# Substitutions in a minibinder against a Streptomyces LamG-like protein

The target is a LamG-like jellyroll fold domain-containing protein from an unclassified Streptomyces.

Target sequence: MTDEASSFTISAHVRLDADKLAAKPVGYQAQVAGQAAGGESSWALWVVKPADGTYQWKFTRTAVGSDGKVSQSAEVAAGDLAEVDTGVDVTGVFDAQEPWQWTDPADSSRTENRMGRLHLYVGGIEQPGEDNSGFSAAQQGSGALSAGRGTAGGSTGYYLPGSLESLRVWTGALSADQIRSQVLATPDSA

Starting binder, the first template: RYLRLEGKIKPGDDTFLDVLLSALDKFIKRMLRRGRQLHIEINFAPDGNVVANIYPNPDPSDEEFRKKGKELQEDYEESEEEHRREREAQ

Folding the sequences together gives this model.
Amino acid sequence: MTDEASSFTISAHVRLDADKLAAKPVGYQAQVAGQAAGGESSWALWVVKPADGTYQWKFTRTAVGSDGKVSQSAEVAAGDLAEVDTGVDVTGVFDAQEPWQWTDPADSSRTENRMGRLHLYVGGIEQPGEDNSGFSAAQQGSGALSAGRGTAGGSTGYYLPGSLESLRVWTGALSADQIRSQVLATPDSA
Amino acid sequence: RYLRLEGKIKPGDDTFLDVLLSALDKFIKRMLRRGRQLHIEINFAPDGNVVANIYPNPDPSDEEFRKKGKELQEDYEESEEEHRREREAQ
């Protein structure tokens, strides 16, 4: 989005193509939507293929420091497996006002309170947050928005095997109740 | 409604989509610098047509928001009246 200190919500109505995903190698990553920054995605909604016949939704943020290297990354990976050949709403929320405790990787006794956490919803159901869902890096979303492809690890590609039927963006962190009432208003016709 | 953009995506050609998303990003940045909160909807039709709409987030003093709210309520009330008439005719 426009400001790393600002909350936002991204929702996409996506139908994955089973045959196209089956043909992809294990480890394949596809970006549903995102925003490029420094050869990475400042934020992105993904589907990944961790194993044959298995697919997983993710919502990520990545910051690139002045040295061109990743300075912080965060993710929420869905516990529920991604379904193929059916429409689903996938929603990522960044709540800039949500606290989390950072632990220094060089000294586990050193912690700091920070603000900003990621949330992921699949079909209006919140996926369990991981300890790695905290994101506090100051990074302006300066790159291009993308849909159905994106940028990570210095590469552009990550094409979505399926269709993106709608993409919605809010400036603000929607609650679970708002997601169920506002995001899921139109059922999938398939 | 603040803005409506419309265009068509051809298979295998991402150029229009990239231009559309860039224009949306520029508009979002402009409105946020003015302290406005936004809701964006992008709908992708099977024929390749894409419509992007930008709305204000709810602000009771915003005239465009109030007009949109009235339009949605009127559409809903018309739909409910038609549905009721159909039930009574059965």

All structures and outcomes here are computed predictions, and none has been tested experimentally.

## The binder's second strand and its neighbours

Round 1 puts Glu41→Asp + Phe44→Tyr into the binder, which is predicted to make it bind the target far worse. Both positions lie on strand 2. In the template, Glu41 rests against the target's Arg168, while Phe44 packs against target residues Leu164, Glu165 and Ser166 and forms a backbone hydrogen bond with Glu165. Aspartate shortens the reach of the acid, and tyrosine adds a hydroxyl that needs room and a partner. Either could hurt, but the variant has no reliable placement on the target from which to read new contacts.

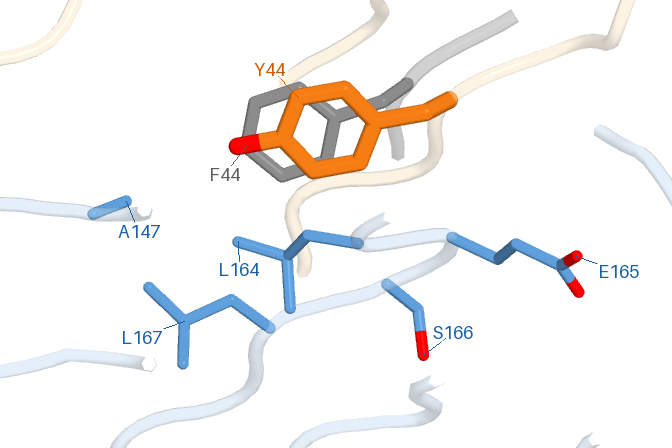
Phe44→Tyr beside target residues Ala147 and Leu164 to Leu167, with the old side chain in gray, the new one in orange and the target's residues in blue. In every panel, a dashed line is a polar contact in that particular model; the text counts only contacts that most of the models share.

In round 2, given Leu38→Lys + Phe44→Val, predicted binding drops steeply. The template's Leu38, also on strand 2, hydrogen-bonds through its backbone to the target's Thr171 and packs against it. Lysine brings a charge to that contact, and valine covers much less surface than the ring it replaces. The variant cannot be positioned with confidence, so lost packing is only a plausible explanation.

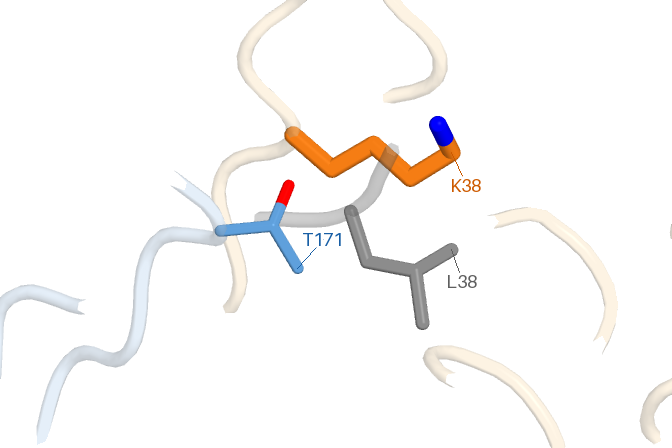
Leu38→Lys next to the target's Thr171.

Relative to the template, round 3's Leu32→Lys + Phe44→Ala is predicted to bind worse. Leu32 reaches from the binder's helix 1 to the target's Thr171, and alanine at 44 removes the ring altogether. Two hydrophobic side chains are lost at once, and with no dependable structure of the complex, their effects cannot be separated.

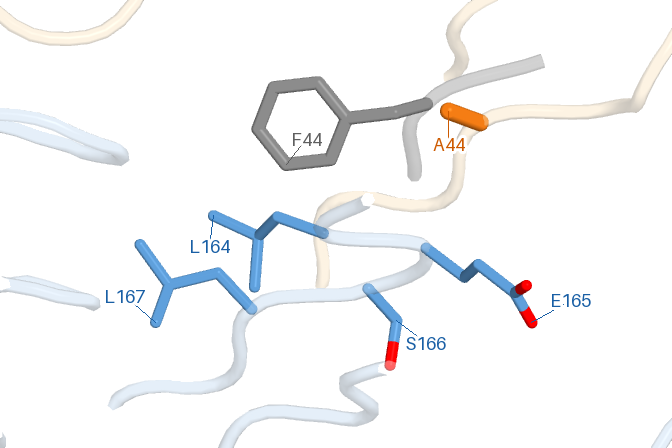
Phe44→Ala with target residues Leu164 to Leu167.

If round 4's Lys29→Arg + His39→Asn is tested, it is expected to come out behind the template. Lys29, on helix 1, only grazes the target's Gly141 and Ser142, while His39, on strand 2, lies against the target's Trp170. Arginine keeps the charge but is bulkier, and asparagine offers the tryptophan less surface than histidine does. The binding mode becomes uncertain, leaving both as possible causes.

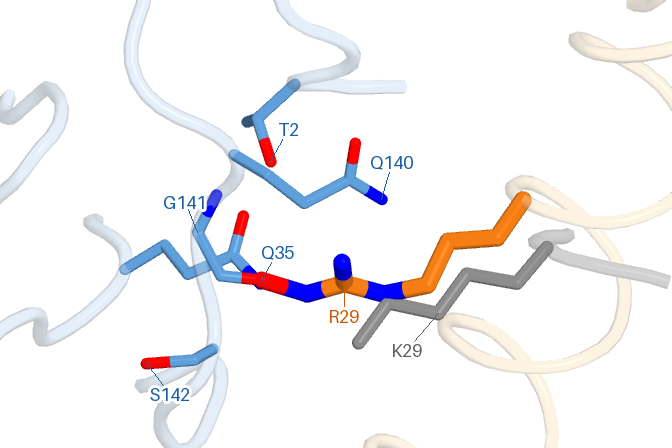
Lys29→Arg near target residues Thr2, Gln35 and Gln140 to Ser142.

## The charged residues of helix 1 and position 44

Following Asp14→Asn + Phe44→His in round 5, the complex is predicted to be much less stable. The template's Asp14, on helix 1, forms a salt bridge with Arg149 in a target loop. Asparagine has a similar shape but lacks the charge that a salt bridge requires. Histidine keeps a ring at 44, though a smaller and more polar one. Again, no trustworthy arrangement of the two proteins emerges.

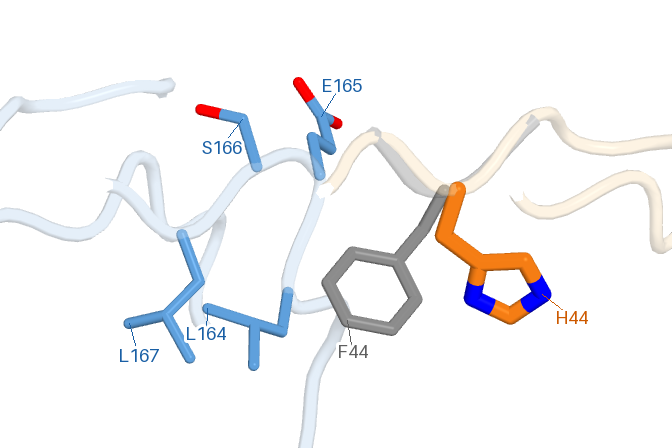
Phe44→His alongside target residues Leu164 to Leu167.

For the Lys29→Arg + Phe44→Tyr variant of round 6, modelled binding deteriorates. It combines a larger base beside the target's Ser142 with an added hydroxyl near the target's Leu164, and its position on the target is unresolved. Both substitutions have appeared in other unfavorable pairs, but neither has been tried alone. Even conservative changes, taken together, can unsettle a modelled interface.

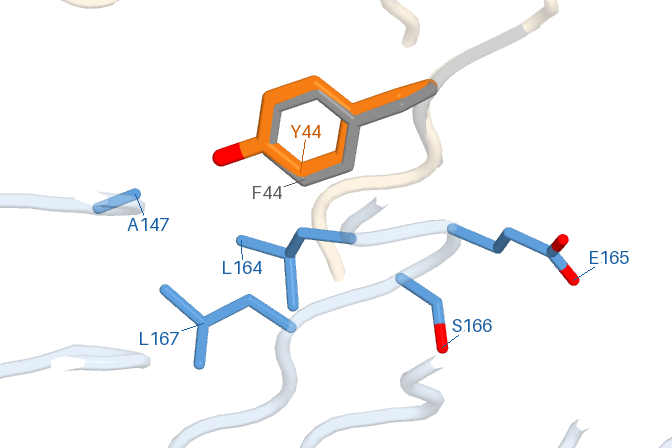
Phe44→Tyr among target residues Ala147 and Leu164 to Leu167.

Round 7 introduces Asp18→Met + Lys29→Leu, which is expected to weaken binding. Asp18 sits one helical turn from Asp14 and forms the binder's second salt bridge to the target's Arg149. Methionine cannot replace that bridge, and leucine removes the amine near the target's Gly141 and Ser142. Nonpolar groups may suit these polar surroundings poorly, although the complex is too uncertain to show it.

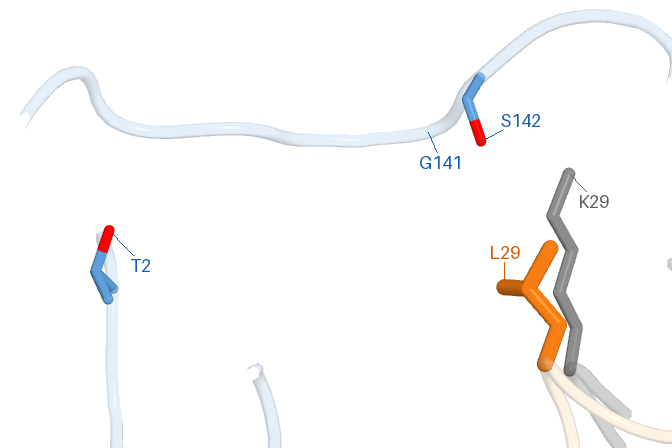
Lys29→Leu near the target's Thr2, Gly141 and Ser142.

With Asp18→Glu + Phe44→Tyr in round 8, computed binding falls sharply. Glutamate keeps the charge facing the target's Arg149 but extends it by one carbon, and no credible binding mode shows whether the bridge survives. Tyrosine at 44 has now fared badly with three different partners, which casts suspicion on it without isolating it.

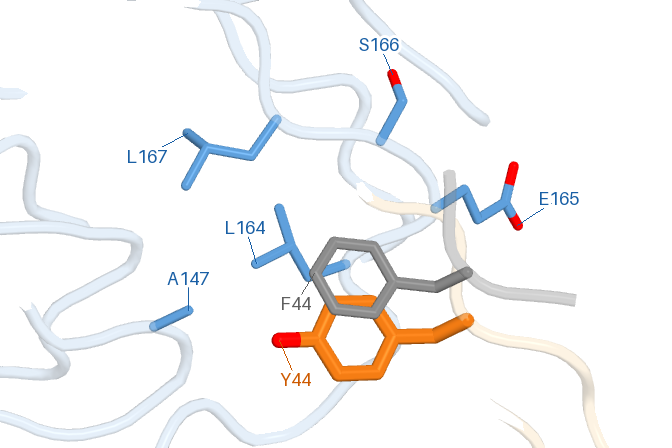
Phe44→Tyr shown with the target's Ala147 and Leu164 to Leu167.

Compared with the template, round 9's Asp18→Ala + Phe44→Leu is predicted to bind far worse. Alanine gives up the salt bridge to the target's Arg149, while leucine keeps position 44 hydrophobic but loses the flat ring. This variant also lacks a convincing placement. Smaller, larger and more polar replacements at 44 have all accompanied losses, suggesting that phenylalanine's particular shape suits the site. The starting design remains the template.

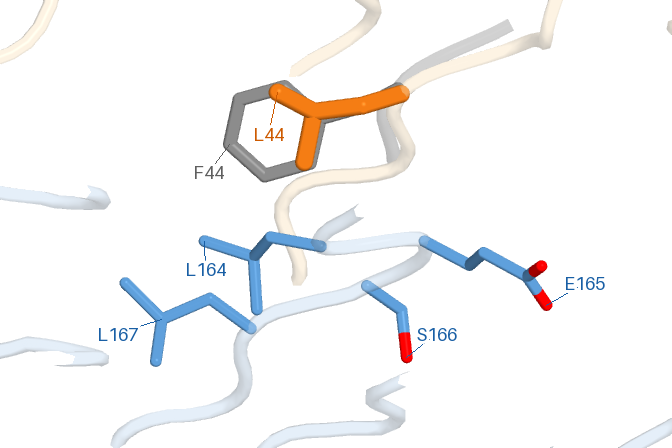
Phe44→Leu against target residues Leu164 to Leu167.

## The middle of helix 1 and the binder's periphery

Round 10's Asp25→Leu + Gln37→Asn is expected to come out far ahead of the template. On helix 1, Asp25 hydrogen-bonds to the target's Gln35 and packs against the target's Leu145. Leucine gives up the hydrogen bond and keeps the packing. On strand 2, Asn37 preserves glutamine's hydrogen bond to the target's Thr171 and also packs against that residue, as the binder shifts on the target.

One reading is that a charge beside the target's hydrophobic Leu145 costs more in lost hydration than its hydrogen bond repays. The two substitutions arrive together, however, so neither can take sole credit. Both are carried into the new template.

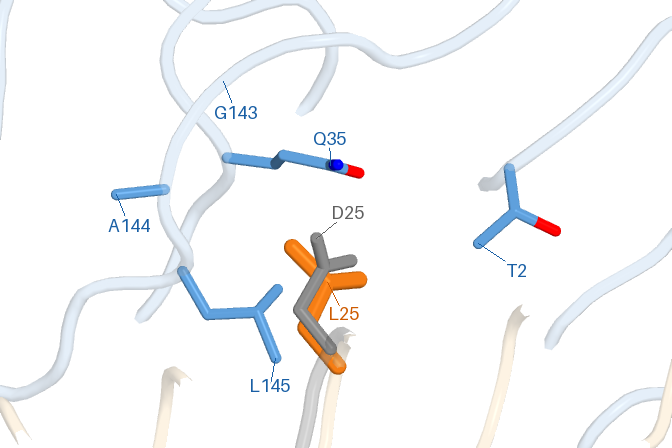
Asp25→Leu with target residues Thr2, Gln35 and Gly143 to Leu145.

After Asp18→Glu + Pro58→Gly in round 11, the modelled complex is less stable. Glu18 keeps the salt bridge to the target's Arg149, and position 58, in a binder loop, makes no lasting target contact as either residue. The binder shifts, and its Asn37 stops packing against the target's Thr171. Glycine may loosen a loop that proline restrains, or the longer acid may fit less well, but the contacts do not settle the cause. The template is unchanged.

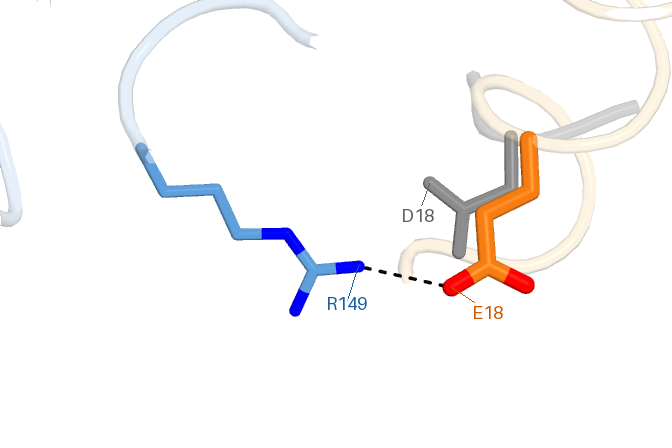
Asp18→Glu facing the target's Arg149.

For round 12's Ser22→Ala + Lys68→Met variant, predicted binding improves greatly. Neither position 22, on helix 1, nor position 68, on helix 2, touches the target consistently before or after, so the contacts do not explain the result. Alanine favors helices more than serine does, and methionine might pack better within the binder, so the effect could act through the fold.

The binder moves again, and its Asn37 loses the packing on the target's Thr171 here too, which suggests that this contact is dispensable. Both substitutions join the template.

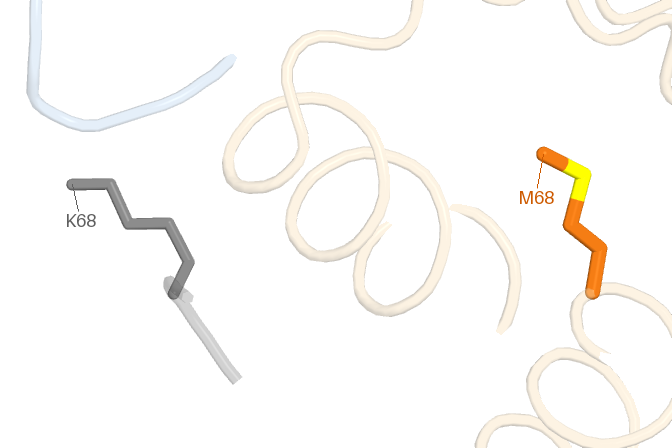
Lys68→Met, with the old binder laid onto the new pose and no target residue close enough to be drawn.

## Contacts with the target's Leu145 and its Arg168 to Thr171 segment

Round 13 brings in Leu21→Asp + Glu41→Pro, predicted to make binding far worse. The template's Leu21, on helix 1, packs against the target's Leu145 and Ser146, whereas aspartate touches only Leu145. Pro41 still meets the target's Arg168, but it has no negative charge and no backbone NH, and proline fits poorly within a strand.

As the binder shifts, its Asp18 loses the bridge to the target's Arg149, its Leu25 leaves the target's Leu145, and its Phe44 loses contact with the target's Ser166. A charge on the hydrophobic face, a distorted strand or both could account for such widespread changes.

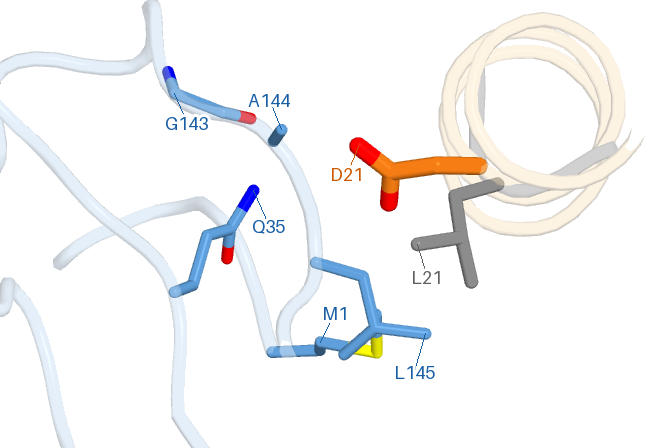
Leu21→Asp near target residues Met1, Gln35 and Gly143 to Leu145, with the old binder laid onto the new pose.

Given Leu25→Asn + Asn37→Gln in round 14, predicted binding stays about level, and the template is kept. Asn25 still packs against the target's Leu145 and adds hydrogen bonds to the target's Gln35 and Gly143 backbone. Gln37 retains the hydrogen bond to the target's Thr171 and packs against it as well.

The extra contacts bring no clear gain, perhaps because polar groups must give up water to form them. This result fits the idea that removing the charge at 25 matters more than installing leucine, although the template has changed elsewhere since round 10.

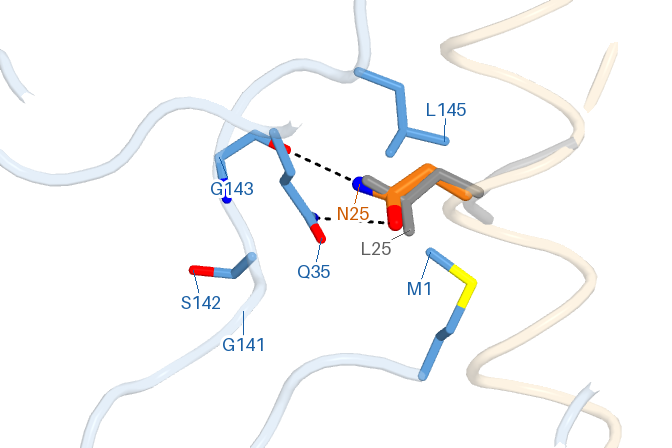
Leu25→Asn among target residues Met1, Gln35, Gly141 to Gly143 and Leu145.

Relative to the template, round 15's Leu38→Met + His39→Leu is expected to bind about the same, and it is not adopted. Met38 keeps the backbone hydrogen bonds to the target's Thr171 and adds packing that Leu38 lacks in this template. Leu39 lies against the target's Trp170, as histidine does, and also reaches the target's Arg168. These strand positions seem to accept other sizeable, uncharged side chains while the backbone pairing holds.

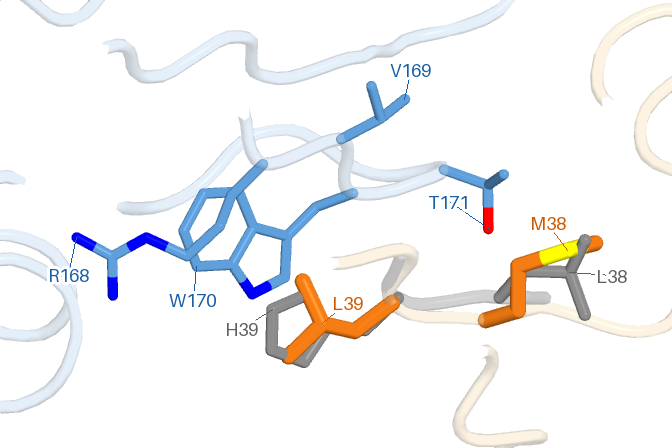
Leu38→Met + His39→Leu along target residues Arg168 to Thr171.

## The whole interface

The best design is the template from round 12, carrying Ser22→Ala + Asp25→Leu + Gln37→Asn + Lys68→Met. It is predicted to bind far better than the starting design, with a confidently modelled interface.

Final binder: RYLRLEGKIKPGDDTFLDVLLAALLKFIKRMLRRGRNLHIEINFAPDGNVVANIYPNPDPSDEEFRKMGKELQEDYEESEEEHRREREAQ

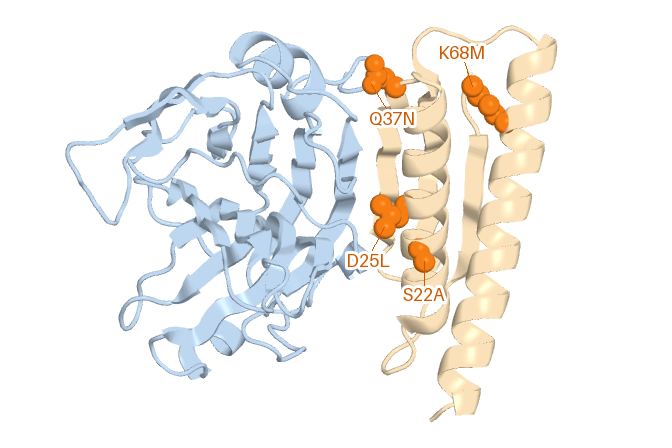
The whole final complex, with the target in pale blue, the binder in pale orange and the side chains that differ from the start as orange spheres.

The predictions favor a binder strand that pairs with the target's backbone, joining binder residues Leu38, Ile40, Ile42 and Phe44 to target residues Thr171, Val169, Leu167 and Glu165, respectively. Along that strand, they favor phenylalanine at 44, leucine or methionine at 38, histidine or leucine at 39 against the target's Trp170, and glutamate at 41 beside the target's Arg168. Either amide at 37 can hydrogen-bond to the target's Thr171.

On helix 1, they favor aspartates at 14 and 18 for the target's Arg149, with leucine at 21 and an uncharged residue at 25 over the target's Leu145. The binder's Ile28, Lys29 and Leu32 complete this face, meeting the target's Met1, Ser142 backbone and Thr171, respectively. Away from the interface, the pairing of Ala22 and Met68 is worth keeping.

Because every substitution is tried in a pair, the cautions for individual positions remain inferences. The predictions disfavor replacing Phe44, neutralizing the acids at 14 and 18, putting charges at 21, 25, 32 or 38, and placing proline within the pairing strand.